Q: The target is a four helix bundle protein from the DPANN group.

Target sequence: MVQNFKNLRVYQDAYALARDIYKATESLKGNYRIKDQIGGSSTSICTNLAEMSSFENKNQQKQKISTCIGEANETEFWLDFYRDVGHLTEEKHKEFLNKLKPIRMSLFKLLGAIKKDRECSKMNE

Starting minibinder: MDRFLRRILRRIRRRARILLDFFPPLIDDKTERKFKKMVKKVIKKIKKEYKKGGGDDYRSIQELSYKALKAQLKFLRKVLKKKK

The two are predicted to dock like this:
């Protein structure tokens, strides 16, 4: 049975966060290059999870999950930057960070769960 | 050759360039040299740690990369504070 990456809770949470960030930033005017950064990093969590689910090779899966962690960290940077330059309120910044933290924790757990386990097709049971 | 390491280093360099290009009136030559030196140090440390781990210690590399992000943000906040 093929697992659909859309059934991963971390994917659903990352997708919802990316959508919420887009809605909060879509009307911002000014520097296009800076505006585009947070949208790119937040949506890349989702696209890298989708790519991860297409690989059977565990090292490729680990690399994609690690890339997702990097994109989550990049999203945190741009959230802080947007707040610092007045593009995001303190309230929205706090809201988005509170959503991002569990996503990053889940990505680290997923990374750790992909081990050289000879008989496990799922987590050990 | 290693795409994972290259991607991380490219991201760190690109973000540094964006920050330097975004705030040129606020960054004097001394501050710019300090920032570039900090970025070089972080890149060197990531390369060293990657080599130590045999190329598959992804957690440690992302933790170092996160520290690089925090250092870059701290630099930016100093620049913004000096604007006044």
């Amino acid at each position: 049975m093929v697992q659909n990456f859309k059934n991963l809770r971390v994917y659903q949470d990352a997708y919802a966060l990316a959508r919420d960030i887009y809605k909060a930033t879509e009307s911002l005017k000014g520097n296009y290059r800076i505006k585009d950064q947070i949208g790119g990093s937040s949506t890349s969590i989702c696209t890298n999870l989708a790519e991860m689910s297409s690989f059977e090779n565990k090292n490729q899966q680990k690399q994609k999950i690690s890339t997702c962690i990097g994109e989550a960290n990049e999203t945190e940077f741009w959230l802080d930057f947007y707040r610092d330059v007045g593009h995001l309120t303190e309230e929205k910044h706090k809201e988005f960070l509170n959503k991002l933290k569990p996503i990053r924790m889940s990505l680290f757990k997923l990374l750790g769960a992909i081990k050289k386990d000879r008989e496990c097709s799922k987590m050990n049971e | 050759m290693d795409r994972f390491l290259r991607r991380i280093l490219r991201r760190i360099r690109r973000r540094a360039r964006i920050l330097l290009d975004f705030f040129p009136p606020l960054i004097d030559d001394k501050t710019e040299r300090k920032f570039k030196k900090m970025v070089k140090k972080v890149i060197k440390k990531i390369k060293k740690e990657y080599k130590k781990g045999g190329g598959d210690d992804y957690r440690s590399i992302q933790e170092l990369s996160y520290k690089a992000l925090k250092a870059q943000l701290k630099f930016l906040r100093k620049v913004l504070k000096k604007k006044k």

A: All structures and binding changes here are computed predictions, unconfirmed by measurement.

Q: Is a binder mutant with F to S at position 23 and K to Y at position 70 worth synthesizing for tighter binding?

A: No, it is predicted to bind worse than the starting design, which stays the reference until a mutant beats it. The binder's F23 rests against target F81, and K70 forms salt bridges with target E76 and D80. Small serine and uncharged tyrosine keep none of this.

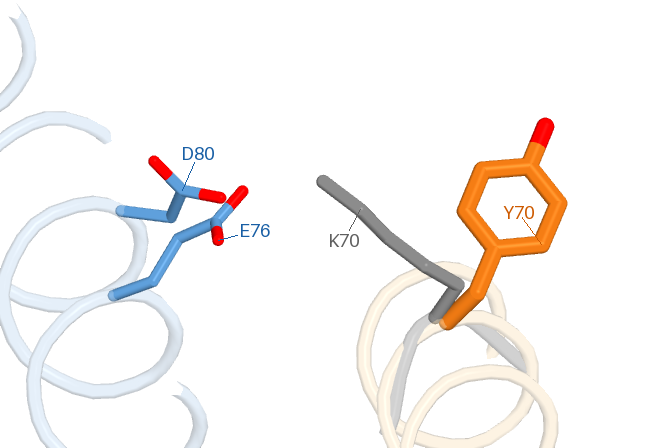
K to Y at position 70 near E76 and D80, with the old side chain gray, the new one orange and target residues blue. In every panel, a dashed line is a polar contact in that particular model; the text follows the consensus of the predictions, so the two can differ.

Q: Suppose Y to N at position 58 and L to W at position 73 are introduced. What happens to binding?

A: It is expected to weaken. Tryptophan reaches further than leucine, adding target F81, D84 and V85. But asparagine gives up tyrosine's packing against target K62, Q63 and S66 and its hydrogen bond to Q63, which may outweigh that gain.

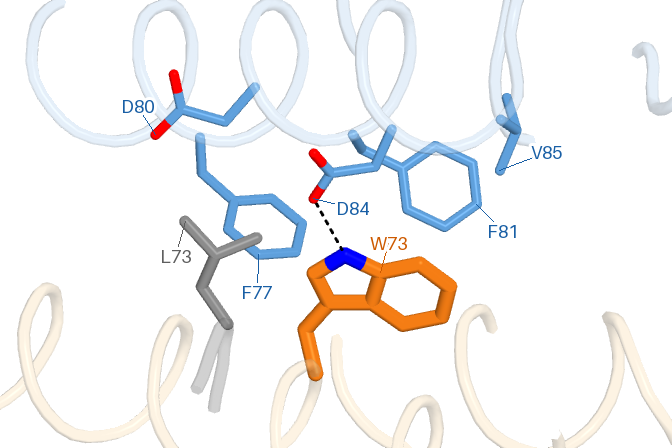
L to W at position 73, with target F77, D80, F81, D84 and V85.

Q: True or false: F to Y at position 22, F to L at position 23 and S to A at position 60 boost affinity.

A: False; predicted affinity stays about level, so the reference stands. Y22 keeps target I34 and F81 but leaves N31, L23 loses F81, and position 60 makes no lasting contact either way. These edge contacts seem to tolerate some change.

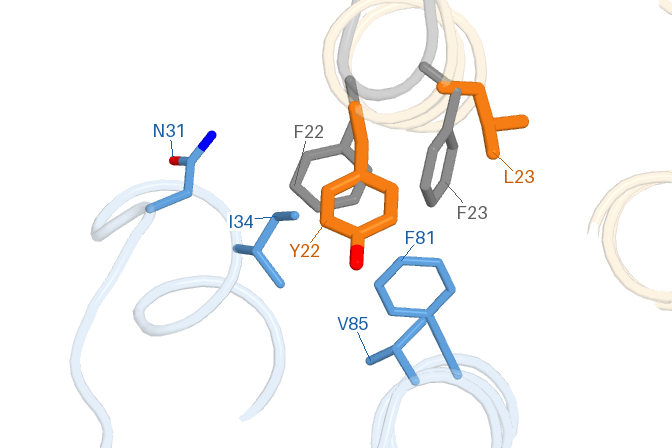
F to Y at position 22 and F to L at position 23, with target N31, I34, F81 and V85.

Q: Predict how F to Y at position 4, I to V at position 18 and F to Y at position 22 affect complex formation.

A: It is predicted to be strongly favoured, and this mutant becomes the reference. Y4 keeps the ring's packing against target Q63 and S66 and adds a hydrogen bond to S66. V18 adds target R33, while Y22 trades N31 for V85. Elsewhere, binder Y58 gains a hydrogen bond to target N59. No substitution can take the credit alone.

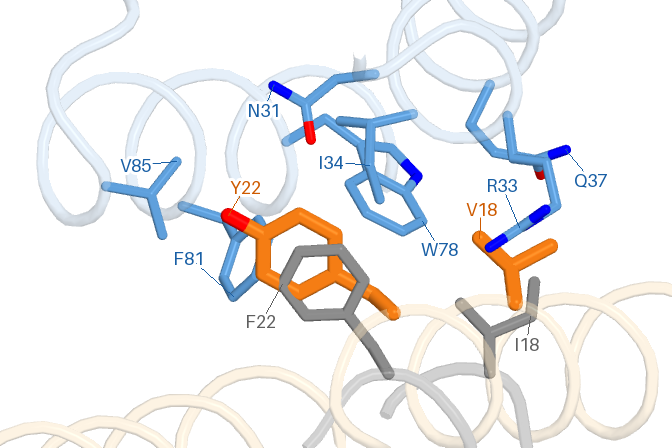
F to Y at position 22 and I to V at position 18, with target N31, R33, I34, Q37, W78, F81 and V85.

Q: Is Y to W at position 22 with R to K at position 77 worth making?

A: No, it is expected to bind worse. W22 meets the same target residues as tyrosine. K77 loses arginine's salt bridge to target D84 yet stays near the positive R83, plausibly keeping the repulsion without the compensation.

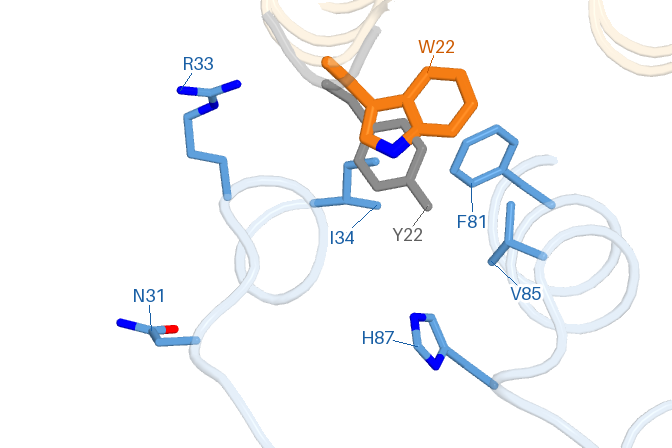
Y to W at position 22, with target N31, R33, I34, F81, V85 and H87.

Q: What if the binder takes V to I at position 18, L to A at position 19 and Q to M at position 62?

A: Modelled binding weakens. I18 swaps target I34 for W78. Alanine is too short to follow leucine into the target's aromatic patch of F77, W78 and F81, and methionine lacks glutamine's hydrogen bonds to target S66. Either loss could matter.

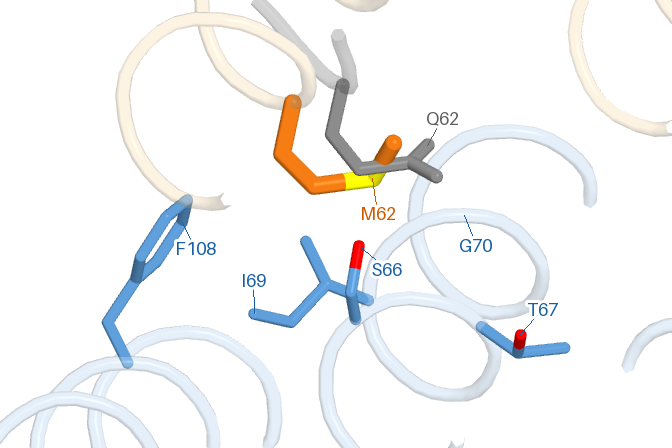
Q to M at position 62, with target S66, T67, I69, G70 and F108.

Q: True or false: R to E at position 7, Y to F at position 58 and Y to L at position 66 raise affinity.

A: False; predicted affinity falls sharply. E7 removes a positive charge near target K64 but only grazes T67. Both tyrosine hydroxyls go, and with them hydrogen bonds from position 58 to target N59 and Q63 and from position 66 to target E76.

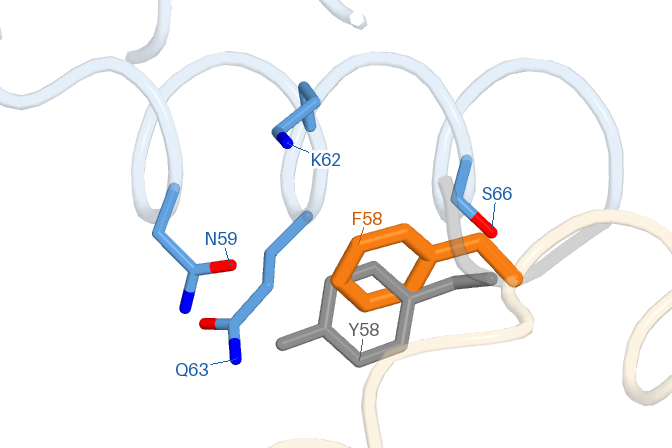
Y to F at position 58, with target N59, K62, Q63 and S66.

Q: Predict the effect of V to T at position 18, D to L at position 57 and Q to H at position 62.

A: Complex formation is predicted to be strongly disfavoured. Polar T18 only brushes the surface valine sits against, and L57 loses aspartate's contact with target L111. H62 touches target I69 and F108, but its rigid ring does not reproduce the hydrogen bonds to S66.

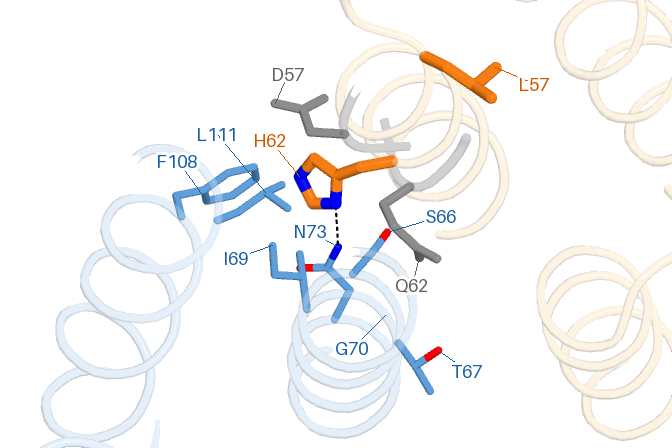
Q to H at position 62 and D to L at position 57, with target S66, T67, I69, G70, N73, F108 and L111.

Q: Is D to M at position 57 with Q to D at position 62 worth synthesizing?

A: No, it is predicted to bind far worse. M57 loses target L111. D62 gains a salt bridge to target R104 and a hydrogen bond to N73, but abandons S66, as does the hydroxyl of binder Y4. The new bonds apparently cannot replace that network.

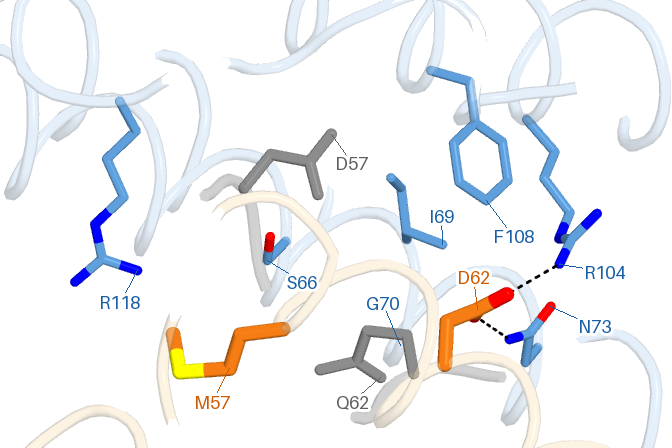
Q to D at position 62 and D to M at position 57, with target S66, I69, G70, N73, R104, F108 and R118.

Q: Suppose we introduce Y to F at position 22, Y to I at position 58 and R to E at position 59. What follows?

A: Binding is expected to weaken greatly. F22 loses target V85, and I58 cannot make tyrosine's hydrogen bonds to target N59 and Q63. Binder E59 pairs with target K115 but gives up arginine's packing against F108.

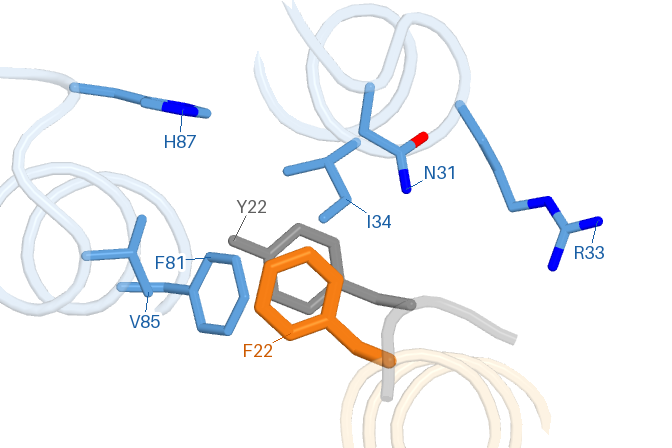
Y to F at position 22, with target N31, R33, I34, F81, V85 and H87.

Q: True or false: R to E at positions 7 and 15, with Y to F at position 58, boosts affinity.

A: False; predicted affinity drops steeply. Binder R15 lies across target F77 and W78 and pairs with E74, whereas E15 leaves the rings and faces that acid with a like charge. E7 again contributes little contact, and F58 again lacks the hydroxyl's bonds.

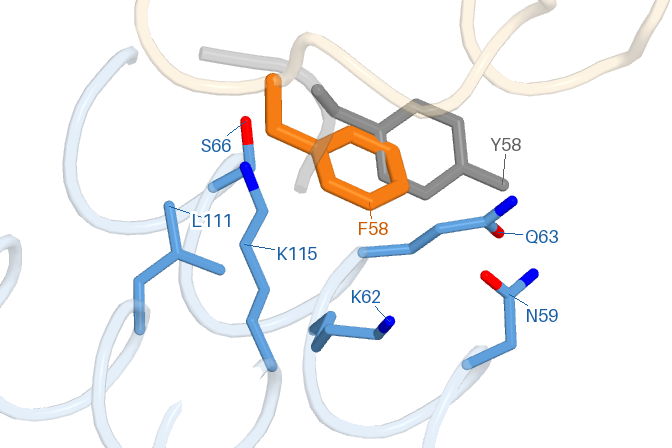
Y to F at position 58, with target N59, K62, Q63, S66, L111 and K115.

Q: Predict the outcome of R to K at position 11, K to V at position 47 and Q to S at position 62.

A: The complex is predicted to be strongly disfavoured. K11 keeps the salt bridge to target E71 and adds E74, and position 47 stays off the interface. The likelier cause is serine, which only skims the surface where glutamine bonds to S66 and nestles against I69 and G70.

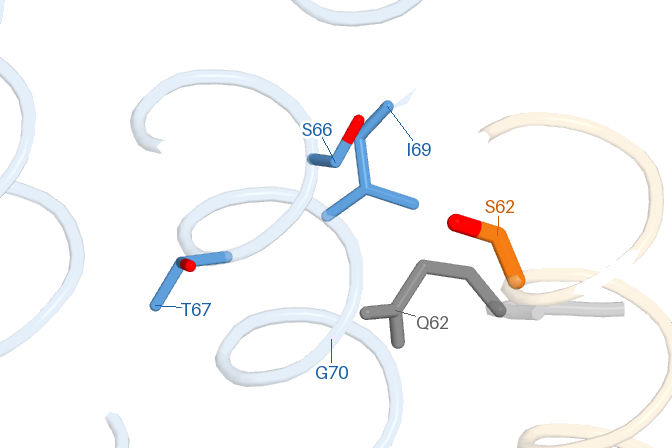
Q to S at position 62, with target S66, T67, I69 and G70.

Q: Is a mutant with Y to L at position 4, R to L at position 15 and Y to K at position 50 worth making?

A: No, its computed binding is weaker. L4 loses target Q63 and the hydrogen bond to S66. L15 preserves the packing but not the salt bridge to target E74, though binder R11 and R14 step in. Position 50 loses only a faint contact with Q63.

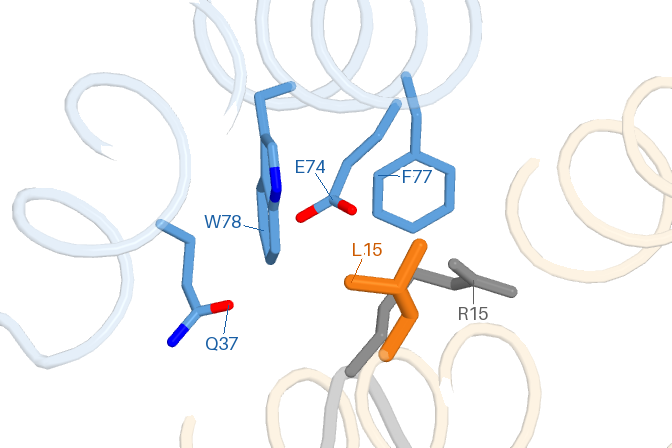
R to L at position 15, with target Q37, E74, F77 and W78.

Q: What happens with R to H at position 7 and S to Q at position 65?

A: Binding is expected to improve, and this mutant becomes the reference. H7 replaces a positive charge near target K64 with a hydrogen bond to E71. Where serine makes no lasting contact, the longer Q65 hydrogen-bonds to target N73 and the G70 backbone. Either or both may be responsible.

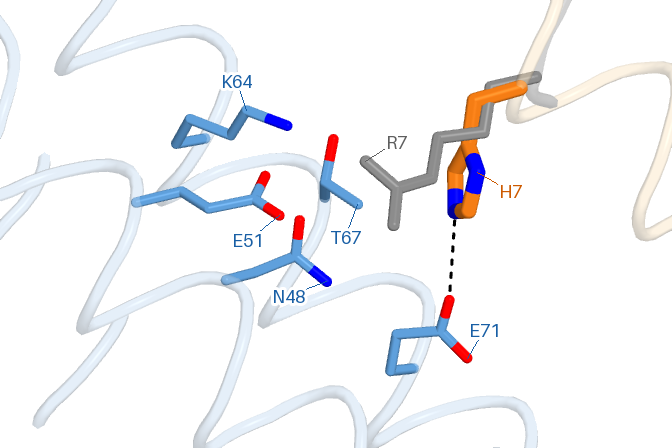
R to H at position 7, with target N48, E51, K64, T67 and E71.

Q: True or false: R to K at position 3 and R to E at position 17 raise affinity.

A: False; predicted affinity stays about level, and the reference is kept. Neither position engages the target before or after, which probably explains why even a charge reversal passes unnoticed.

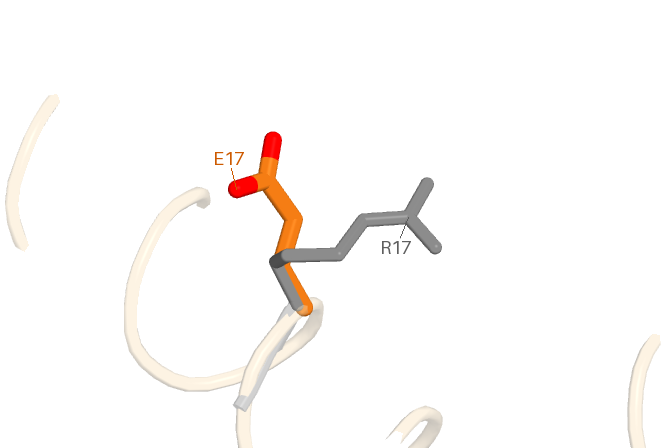
R to E at position 17, with no target residue close enough to draw.

Q: Predict the effect of K to E at position 44, Q to S at position 62 and K to A at position 82.

A: Complex formation is predicted to be disfavoured. Positions 44 and 82 lie off the interface, so suspicion falls on S62. It keeps a hydrogen bond to target S66 but loses glutamine's bond to that residue's backbone and its fit against G70.

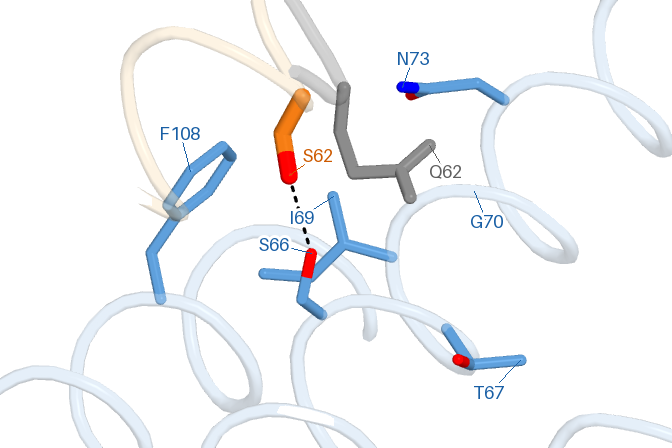
Q to S at position 62, with target S66, T67, I69, G70, N73 and F108.

Q: Is E to A at position 49, Q to S at position 62 and L to V at position 80 worth synthesizing?

A: No, it is predicted to bind worse. Position 49 has no target partner, S62 this time loses S66 entirely, and the shorter V80 no longer reaches target V85.

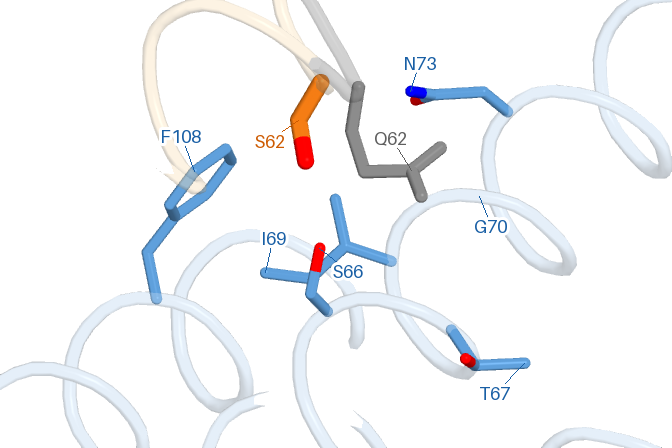
Q to S at position 62, with target S66, T67, I69, G70, N73 and F108.

Q: Suppose Q to L at position 65, L to I at position 76 and R to K at position 77 are introduced. How does binding respond?

A: It is expected to weaken. I76 sits more firmly against target F77 and F81 than leucine does, but L65 forfeits the hydrogen bonds to G70 and N73, and K77 again loses the salt bridge to D84.

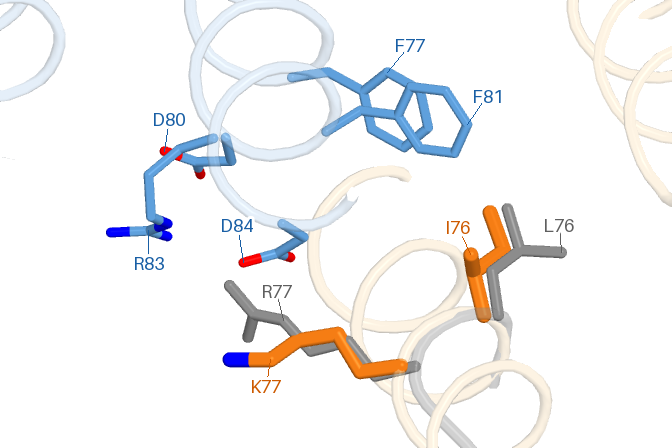
R to K at position 77 and L to I at position 76, with target F77, D80, F81, R83 and D84.

Q: True or false: Y to Q at position 4 and Q to I at position 65 boost affinity.

A: False; predicted affinity falls sharply. Q4 keeps target Q63 but loses S66, and nonpolar I65 makes none of glutamine's hydrogen bonds. The bonds from binder H7 to target E71 and binder Y58 to target N59 also disappear.

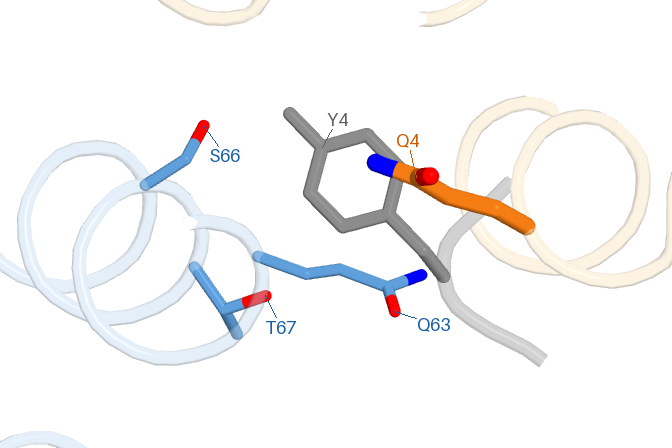
Y to Q at position 4, with target Q63, S66 and T67.

Q: Which design is best overall?

A: The last reference, carrying Y4, H7, V18, Y22 and Q65, is predicted to bind far better than the start.

Final sequence: MDRYLRHILRRIRRRARVLLDYFPPLIDDKTERKFKKMVKKVIKKIKKEYKKGGGDDYRSIQELQYKALKAQLKFLRKVLKKKK

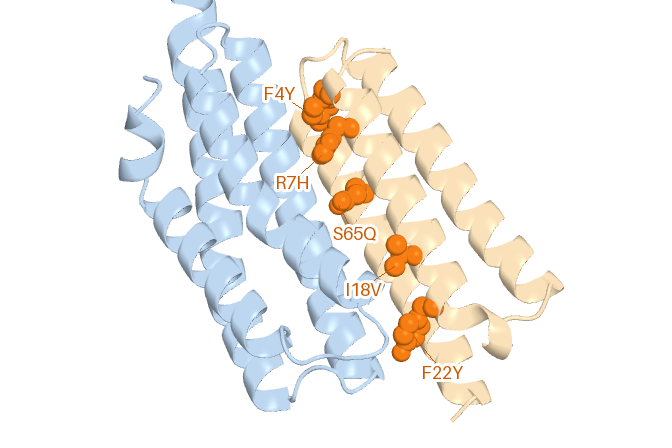
The final complex, with the target pale blue, the binder pale orange and side chains that differ from the start as orange spheres.

Q: What does this target want from a binder?

A: The predictions favour polar side chains with enough reach along the target's stretch from N59 to N73: tyrosine at binder positions 4 and 58, glutamine at 62 and 65, and histidine at 7. They favour nonpolar or aromatic packing from V18, L19, Y22, L69 and L73 across the surface formed by target I34, F77, W78 and F81. The target's acids E71, E74, E76, D80 and D84 suit positive partners at binder positions 11, 15, 70 and 77, with arginine preferred at 15 and 77, plus a hydrogen bond from Y66.

They argue against replacing Q62 or Y58, shrinking L19, putting nonpolar residues at 65, or placing acids at 7 and 15. Since substitutions come in groups, each preference is an inference, best supported at positions 58 and 62, where every mutant carrying a replacement is predicted to bind worse.